# Mutating a minibinder against HesB

The target was the Fe-S cluster assembly protein HesB from Actinomycetes.

Target sequence: MLTLTESATTAVKAIIDGTPDVAGGGLRIGQGSDDNPGFAVSVVARPEPGDSTVESDGAKVFLEPAASAVLDDKTLDAQMTDGSVTFALVPQVA

Starting binder sequence: HMEIEKEIEEKNGITIFRFRIKAGDLIILLELFFRDGRLIRKMVNVYDKDGNFLFFKYEPFPQ

Co-folded model of the target and the binder:
Amino acid sequence: MLTLTESATTAVKAIIDGTPDVAGGGLRIGQGSDDNPGFAVSVVARPEPGDSTVESDGAKVFLEPAASAVLDDKTLDAQMTDGSVTFALVPQVA
Amino acid sequence: HMEIEKEIEEKNGITIFRFRIKAGDLIILLELFFRDGRLIRKMVNVYDKDGNFLFFKYEPFPQ
């Protein structure tokens, strides 16, 4: 199962608290398109039908089913800098 | 060689400009969000040349 670092949890909560048009939402991770085969990440107000939800201390991450399987061994990390946030996927530590 | 593809979408009073940029060893999906002609949000997905996800950057513009 995808896990979140404390920094990622804090960052997701900060984004949603500061973004009224996505109130109650979270980060969404899906599989990419034919033109972008990697993961597609966005900030959304609600999950898509069929998404699973990973919740960490009130932070929500919505996962497209295909992405959920591939992310099972990953951790979402974040770094916050001067009002911007960078998220990365790193291998889980056993 | 740099390649740029542009797409425009309008949704819920927000205009979204999407740019898919191939620049050297990177593929960049840039999304700029405008409301009433003002930039309110920037989102970036960055991939390596093989299409592997590298990072996602979010930048709000609360002005």

All structures and binding effects here were predicted rather than measured, so experiments might show something different.

Variant 1. Mutating binder isoleucine 14 to glutamate and tyrosine 47 to arginine gave a design predicted to bind far worse. Ile14 had rested against target Asp21, while Tyr47 had lain along target Gly38 and Phe39, hydrogen bonding to the latter's backbone. The variant could not be placed reliably. Repulsion between glutamate and aspartate or loss of aromatic packing could have been responsible.

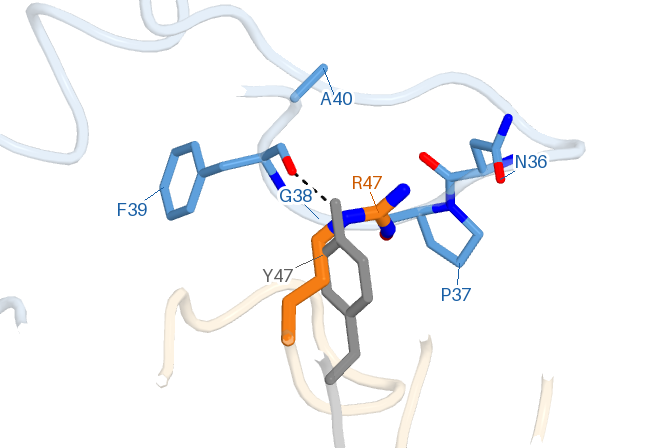
Tyrosine 47 to arginine near target Gly38 and Phe39, with the old side chain gray, the new one orange and target residues blue. Each close-up shows one of several predicted models, with close polar atoms joined by dashes; the text goes by what most predictions agree on, which may be fewer bonds.

Variant 2. With aspartate 50 changed to asparagine and glutamate 59 to arginine, the binder ranked higher. Loop position 50 gave up a faint contact with target Pro37, and position 59 still lay against target Ser84. These contacts did not explain the gain, although shedding negative charge may have suited this acidic target. This variant became the parent sequence.

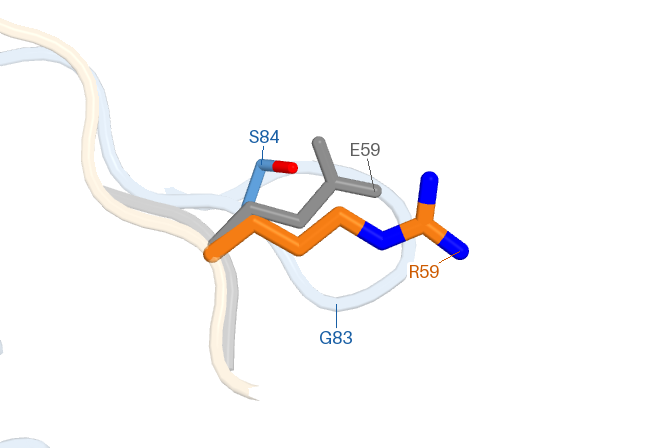
Glutamate 59 to arginine beside target Gly83 and Ser84.

Variant 3. Binder arginine 35 was mutated to tyrosine and asparagine 45 to methionine, and the modelled interaction got much weaker. Arg35 had only grazed target Asp21, whereas Asn45 had hydrogen bonded to the backbone of target Val41. No dependable binding arrangement emerged. Methionine cannot replace an amide's hydrogen bonding, making position 45 the likelier cause.

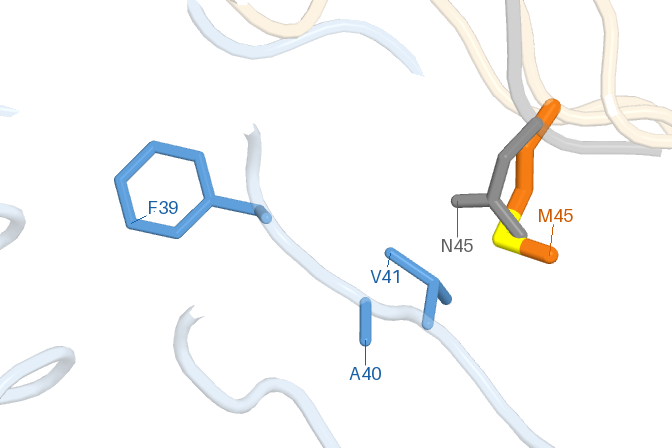
Asparagine 45 to methionine near target Phe39, Ala40 and Val41.

Variant 4. The binder mutations isoleucine 14 to serine, arginine 20 to leucine, arginine 41 to methionine and phenylalanine 53 to tyrosine together ranked far lower. Position 41 lost its salt bridge to target Asp21, and binder Gly51 lost its backbone hydrogen bond to target Gly38. Tyr53 retained the contacts with target Phe39, Val41 and Leu89, and Leu20 leaned on target Asp35. That packing apparently could not offset the missing polar links.

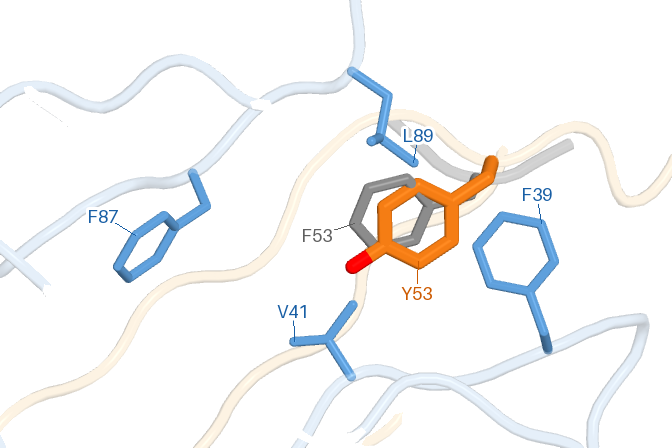
Phenylalanine 53 to tyrosine among target Phe39, Val41 and Leu89.

Variant 5. Changing binder arginine 41 to threonine and asparagine 45 to alanine was predicted to weaken binding greatly. The old side chains had supplied the salt bridge to target Asp21 and the hydrogen bond to target Val41. Threonine lacks the charge and alanine the amide, which may explain why no convincing complex formed.

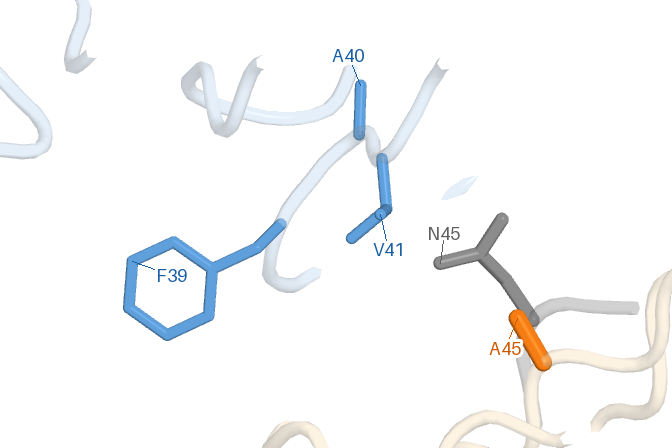
Asparagine 45 to alanine beside target Ala40 and Val41.

Variant 6. A binder carrying arginine 35 to alanine and tyrosine 58 to lysine underperformed severely in silico. Its placement was uncertain. Arg35 had been peripheral, but Tyr58 had nestled against target Ile15 and Val43, hydrogen bonded to target Thr19 and paired backbones with target Val85. A flexible, charged lysine probably suited that largely nonpolar patch poorly.

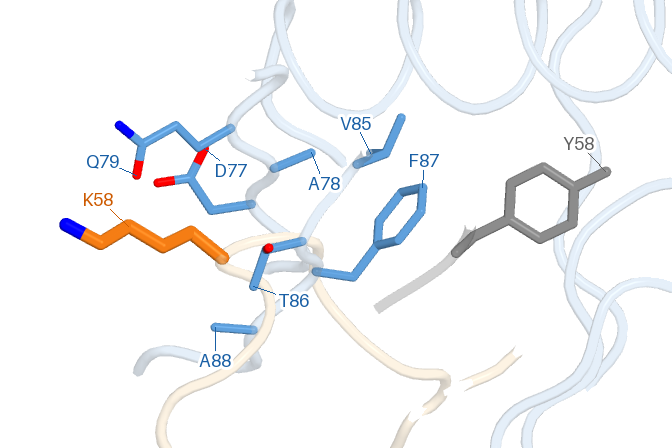
Tyrosine 58 to lysine, overlaid on the parent's pose, with target Val85, Thr86 and Phe87.

Variant 7. Arginine 18 was mutated to lysine, leucine 26 to arginine, methionine 43 to glutamate and proline 60 to alanine, and the binder was predicted to bind more tightly. Glu43 preserved methionine's packing against target Ser42 and Val43 and added a hydrogen bond to the latter's backbone. Positions 18 and 26 made no lasting target contact, and position 60 stayed marginal. The new bond offered one explanation and removing proline from a strand another, but neither was isolated. All four mutations entered the parent sequence.

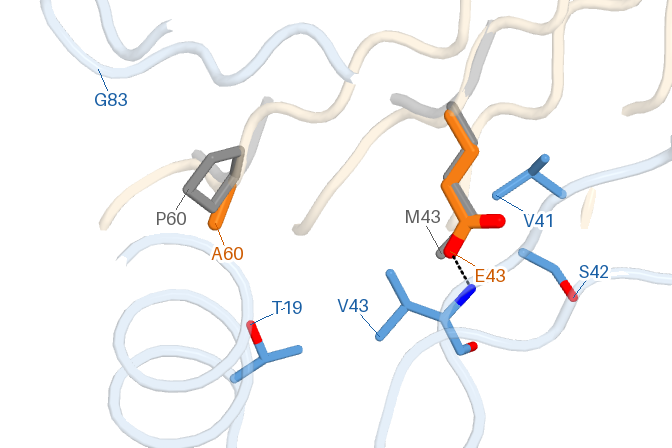
Methionine 43 to glutamate and proline 60 to alanine, with target Thr19, Ser42, Val43 and Gly83.

Variant 8. The binder next received arginine 41 to glutamine and alanine 60 to valine, and it ranked lower. Arg41 had touched target Thr19 and paired with target Asp21, while the shorter, neutral glutamine held neither. Val60 only brushed target Gly83. Binder Arg35 took up a salt bridge with target Asp21, but this seemed an inadequate substitute, and binder Ile14 lost its packing there.

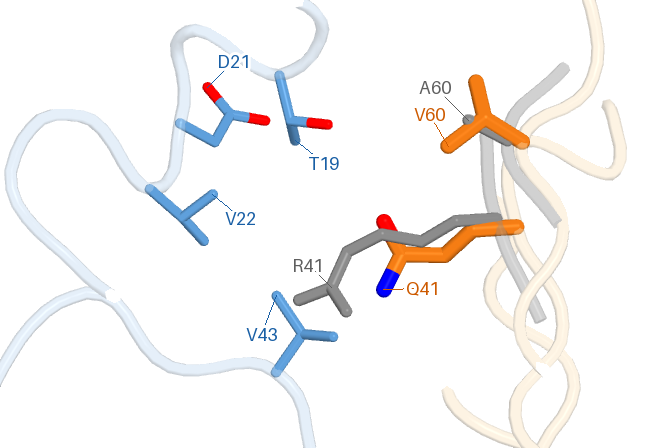
Arginine 41 to glutamine and alanine 60 to valine, with target Thr19 and Asp21.

Variant 9. Mutating binder arginine 20 to asparagine and tyrosine 47 to methionine left predicted binding about the same. Position 20 let go of target Asp35, and Met47 lay against target Ala40 instead of Gly38 and Phe39. Binder Asn45 also gained contact with that alanine, so new packing may have balanced the lost hydrogen bonds. Tyrosine thus appeared replaceable in this setting, though the parent sequence was retained.

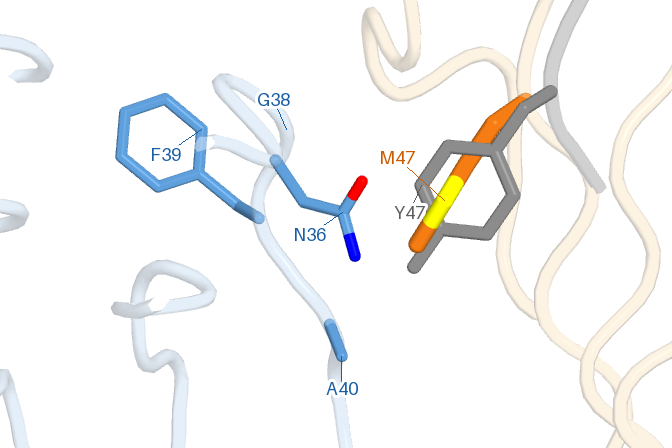
Tyrosine 47 to methionine near target Gly38, Phe39 and Ala40.

Variant 10. After mutation of phenylalanine 53 to tyrosine and phenylalanine 56 to tyrosine, the binder was predicted to bind more weakly. Position 53 lost contact with target Leu89 and position 56 with target Val43. The backbone bond between binder Gly51 and target Gly38 also disappeared, as in variant 4, which shared Tyr53. Each ring gained only a hydroxyl, suggesting that this hydrophobic surface disfavored extra polarity or bulk at one or both sites.

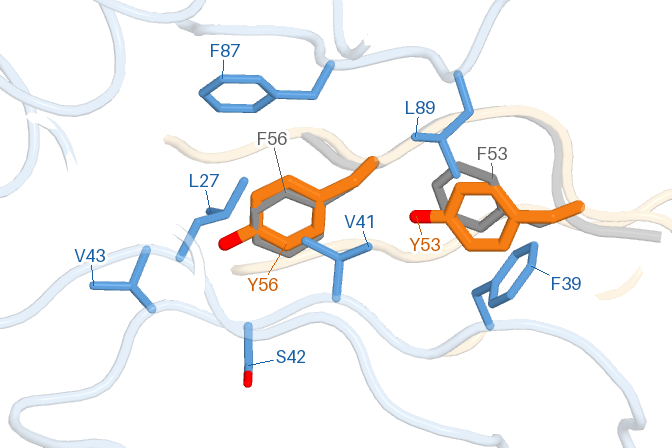
Phenylalanines 53 and 56 to tyrosine among target Leu27, Phe39, Val41, Val43, Phe87 and Leu89.

Variant 11. This binder combined asparagine 45 to serine, phenylalanine 53 to arginine, leucine 54 to proline and phenylalanine 56 to tyrosine, and ranked far lower. It had no trustworthy bound structure. Plausibly, serine fell short of the target Val41 backbone, arginine suited the nonpolar target Phe39 and Leu89 poorly, or proline distorted the strand that had paired with target Phe87.

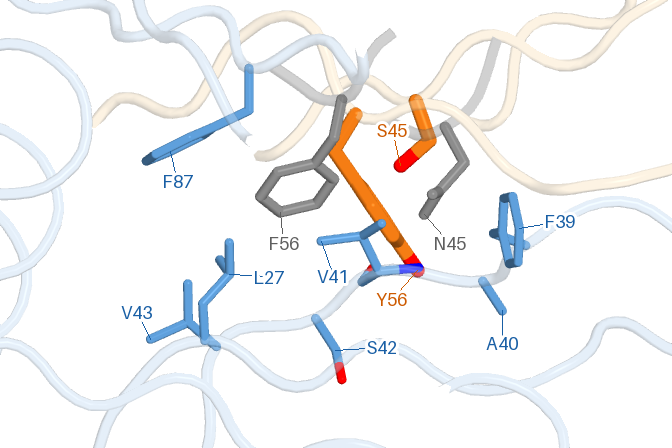
Phenylalanine 56 to tyrosine and asparagine 45 to serine, overlaid on the parent's pose, with target Val41, Val43 and Phe87.

Variant 12. When binder histidine 1 was changed to serine and arginine 20 to histidine, the modelled interaction got stronger. Position 1 had no persistent target contact in either form. His20 stayed against target Asp35 but exchanged arginine's hydrogen bond to that residue's backbone for one to target Asn36. A compact polar ring may have fitted this target loop well. Both mutations were carried into the parent sequence.

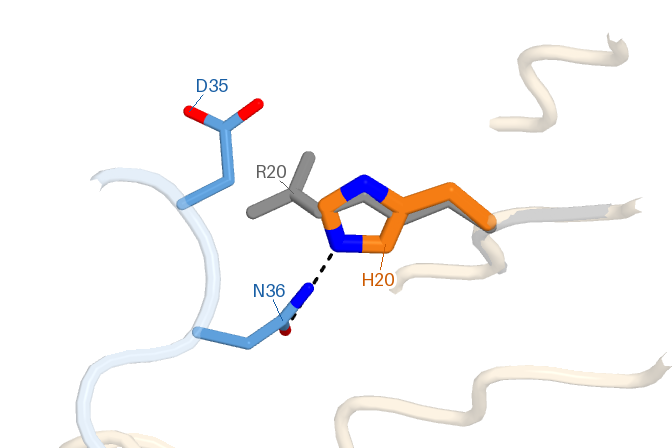
Arginine 20 to histidine beside target Asp35 and Asn36.

Variant 13. Binder threonine 15 to isoleucine, together with histidine 20 back to arginine, left the ranking essentially unchanged. Position 15 remained outside the interface, while Arg20 hydrogen bonded to both target Asn36 and the target Asp35 backbone. Either polar residue could apparently serve this loop, which cautioned against crediting histidine alone for the previous gain. Neither mutation was kept.

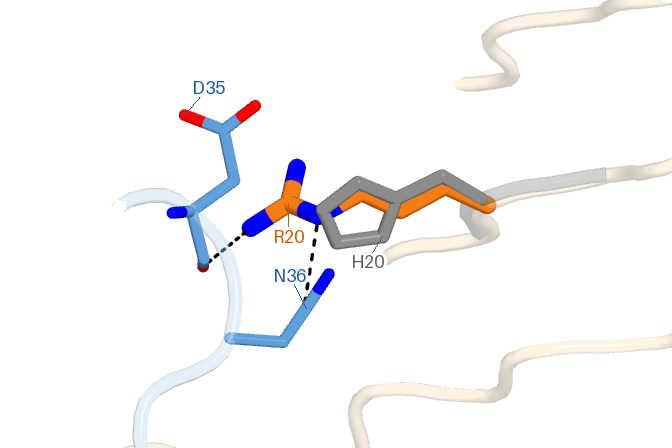
Histidine 20 to arginine beside target Asp35 and Asn36.

Variant 14. With leucine 29 mutated to lysine and asparagine 45 to histidine, the binder was predicted to bind worse. Lys29 still met target Asn36, and His45 kept the hydrogen bond to target Val41 while shifting its packing to target Ala40. However, binder Glu43 lost its bond to target Val43, and binder Tyr47 its packing against target Phe39. The larger histidine may have preserved its own bond at its neighbors' expense.

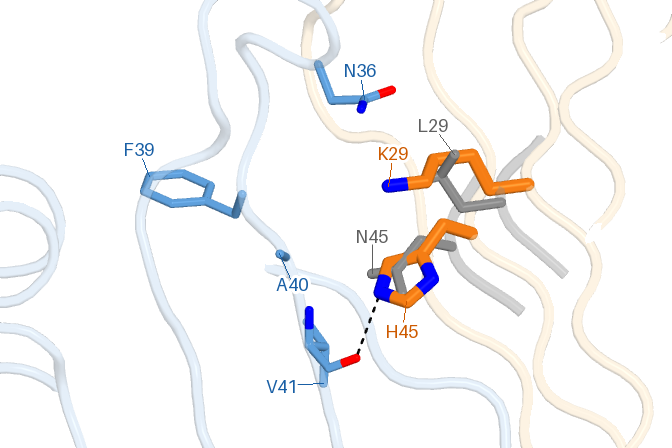
Asparagine 45 to histidine and leucine 29 to lysine, with target Asn36, Ala40 and Val41.

Variant 15. Mutating binder histidine 20 to arginine, asparagine 45 to methionine, phenylalanine 55 to aspartate and tyrosine 58 to leucine made the modelled interaction far weaker. No clear docking position was found. Since Arg20 had been tolerated, suspicion fell on losing the amide bonded to target Val41, the ring covering target Thr86 or the tyrosine bonded to target Thr19.

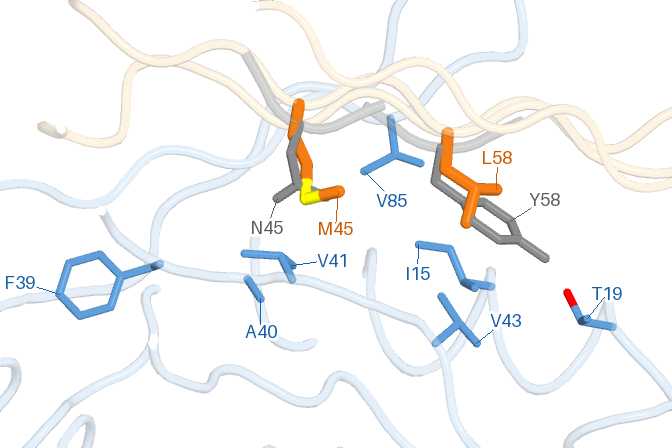
Tyrosine 58 to leucine and asparagine 45 to methionine, with target Ile15, Thr19, Val41 and Val43.

Variant 16. A binder with isoleucine 27 changed to valine, isoleucine 40 to tyrosine, tyrosine 47 to glycine and glycine 51 to valine greatly underperformed in silico. Its bound arrangement was unresolved. Both isoleucines had only skimmed the target. More likely, glycine removed useful packing against target Asn36, Gly38 and Phe39, or valine strained the binder loop that had bonded to target Gly38.

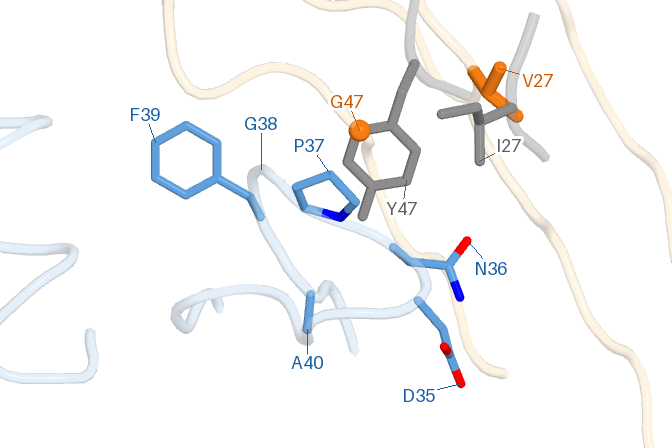
Tyrosine 47 to glycine and isoleucine 27 to valine, with target Asp35, Asn36, Gly38 and Phe39.

Variant 17. Binder arginine 41 to tyrosine, tyrosine 47 to leucine, leucine 54 to methionine and phenylalanine 56 to tyrosine yielded much worse predicted binding. The complex was too uncertain to reveal new contacts. The mutations removed the charge facing target Asp21 and the ring beside target Phe39, and added a hydroxyl to the ring that had met target Leu27 and Val43. Any of these could have contributed.

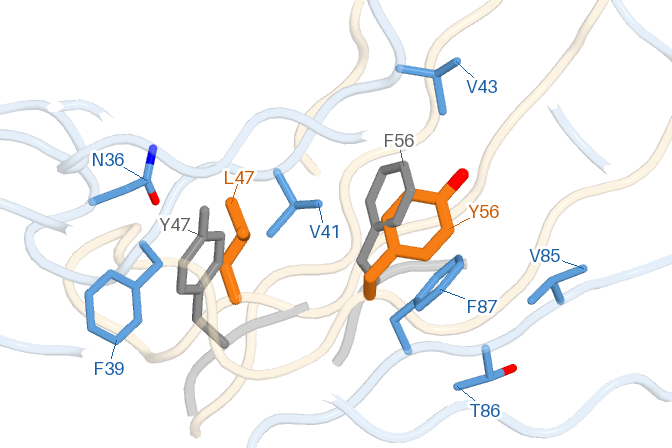
Phenylalanine 56 to tyrosine and tyrosine 47 to leucine, overlaid on the parent's pose, with target Phe39, Val41, Val43 and Phe87.

Variant 18. Changing binder leucine 29 to methionine, phenylalanine 55 to isoleucine, tyrosine 58 to valine and arginine 59 to tyrosine lowered the ranking. Ile55 still touched target Thr86, Tyr59 settled against target Ser84, and Met29 loosened the contact with target Asn36. Val58 kept the packing against target Ile15 and Val43 and the backbone bond to target Val85, but lost the hydrogen bond to target Thr19. Nonpolar contact alone may therefore have replaced only part of tyrosine's role.

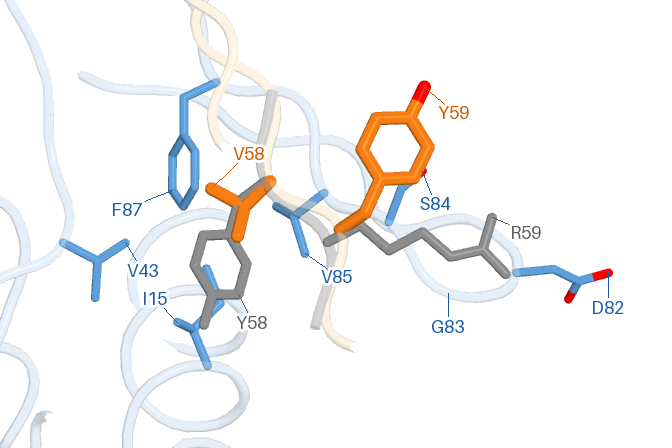
Tyrosine 58 to valine and arginine 59 to tyrosine, with target Ile15, Val43, Ser84 and Val85.

The best design was variant 12, which also carried the mutations of variants 2 and 7. It ranked far higher than the starting binder, and its interface was predicted with confidence.

Final binder sequence: SMEIEKEIEEKNGITIFKFHIKAGDRIILLELFFRDGRLIRKEVNVYDKNGNFLFFKYRAFPQ

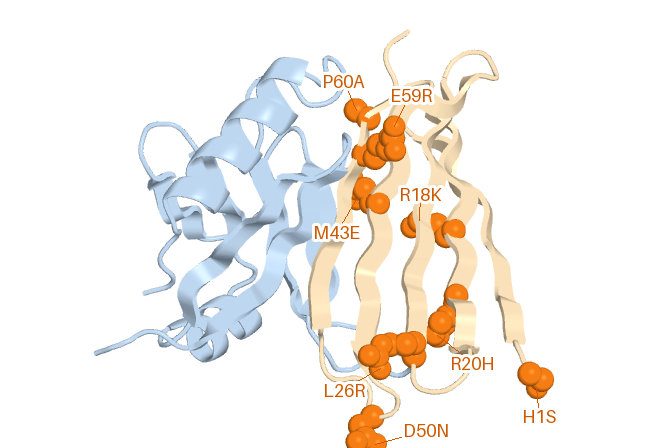
The whole final complex, with the target pale blue, the binder pale orange and side chains that differ from the start as orange spheres.

The predictions favored a binder strand whose backbone paired with target Phe87 and Val85 through positions 56 and 58. Phenylalanines at binder positions 53 and 56 covered the hydrophobic surface around target Phe39, Val41 and Val43, while binder Tyr58 combined packing with a hydrogen bond to target Thr19. On the neighboring binder strand, the preferred side chains were polar: Arg41 to pair with target Asp21, and Glu43 and a compact Asn45 to bond to the target backbone. Along the target loop from Asp35 to Gly38, the favored binder residues were histidine or arginine at 20, glycine at 51 and tyrosine at 47, although Met47 with Asn20 was tolerated.

Most mutations were tested only in combination, so individual preferences remained inferences. With that caution, the predictions favored avoiding a neutral residue at binder position 41, replacements for Asn45 or Tyr58, and hydroxyls on the rings at 53 and 56.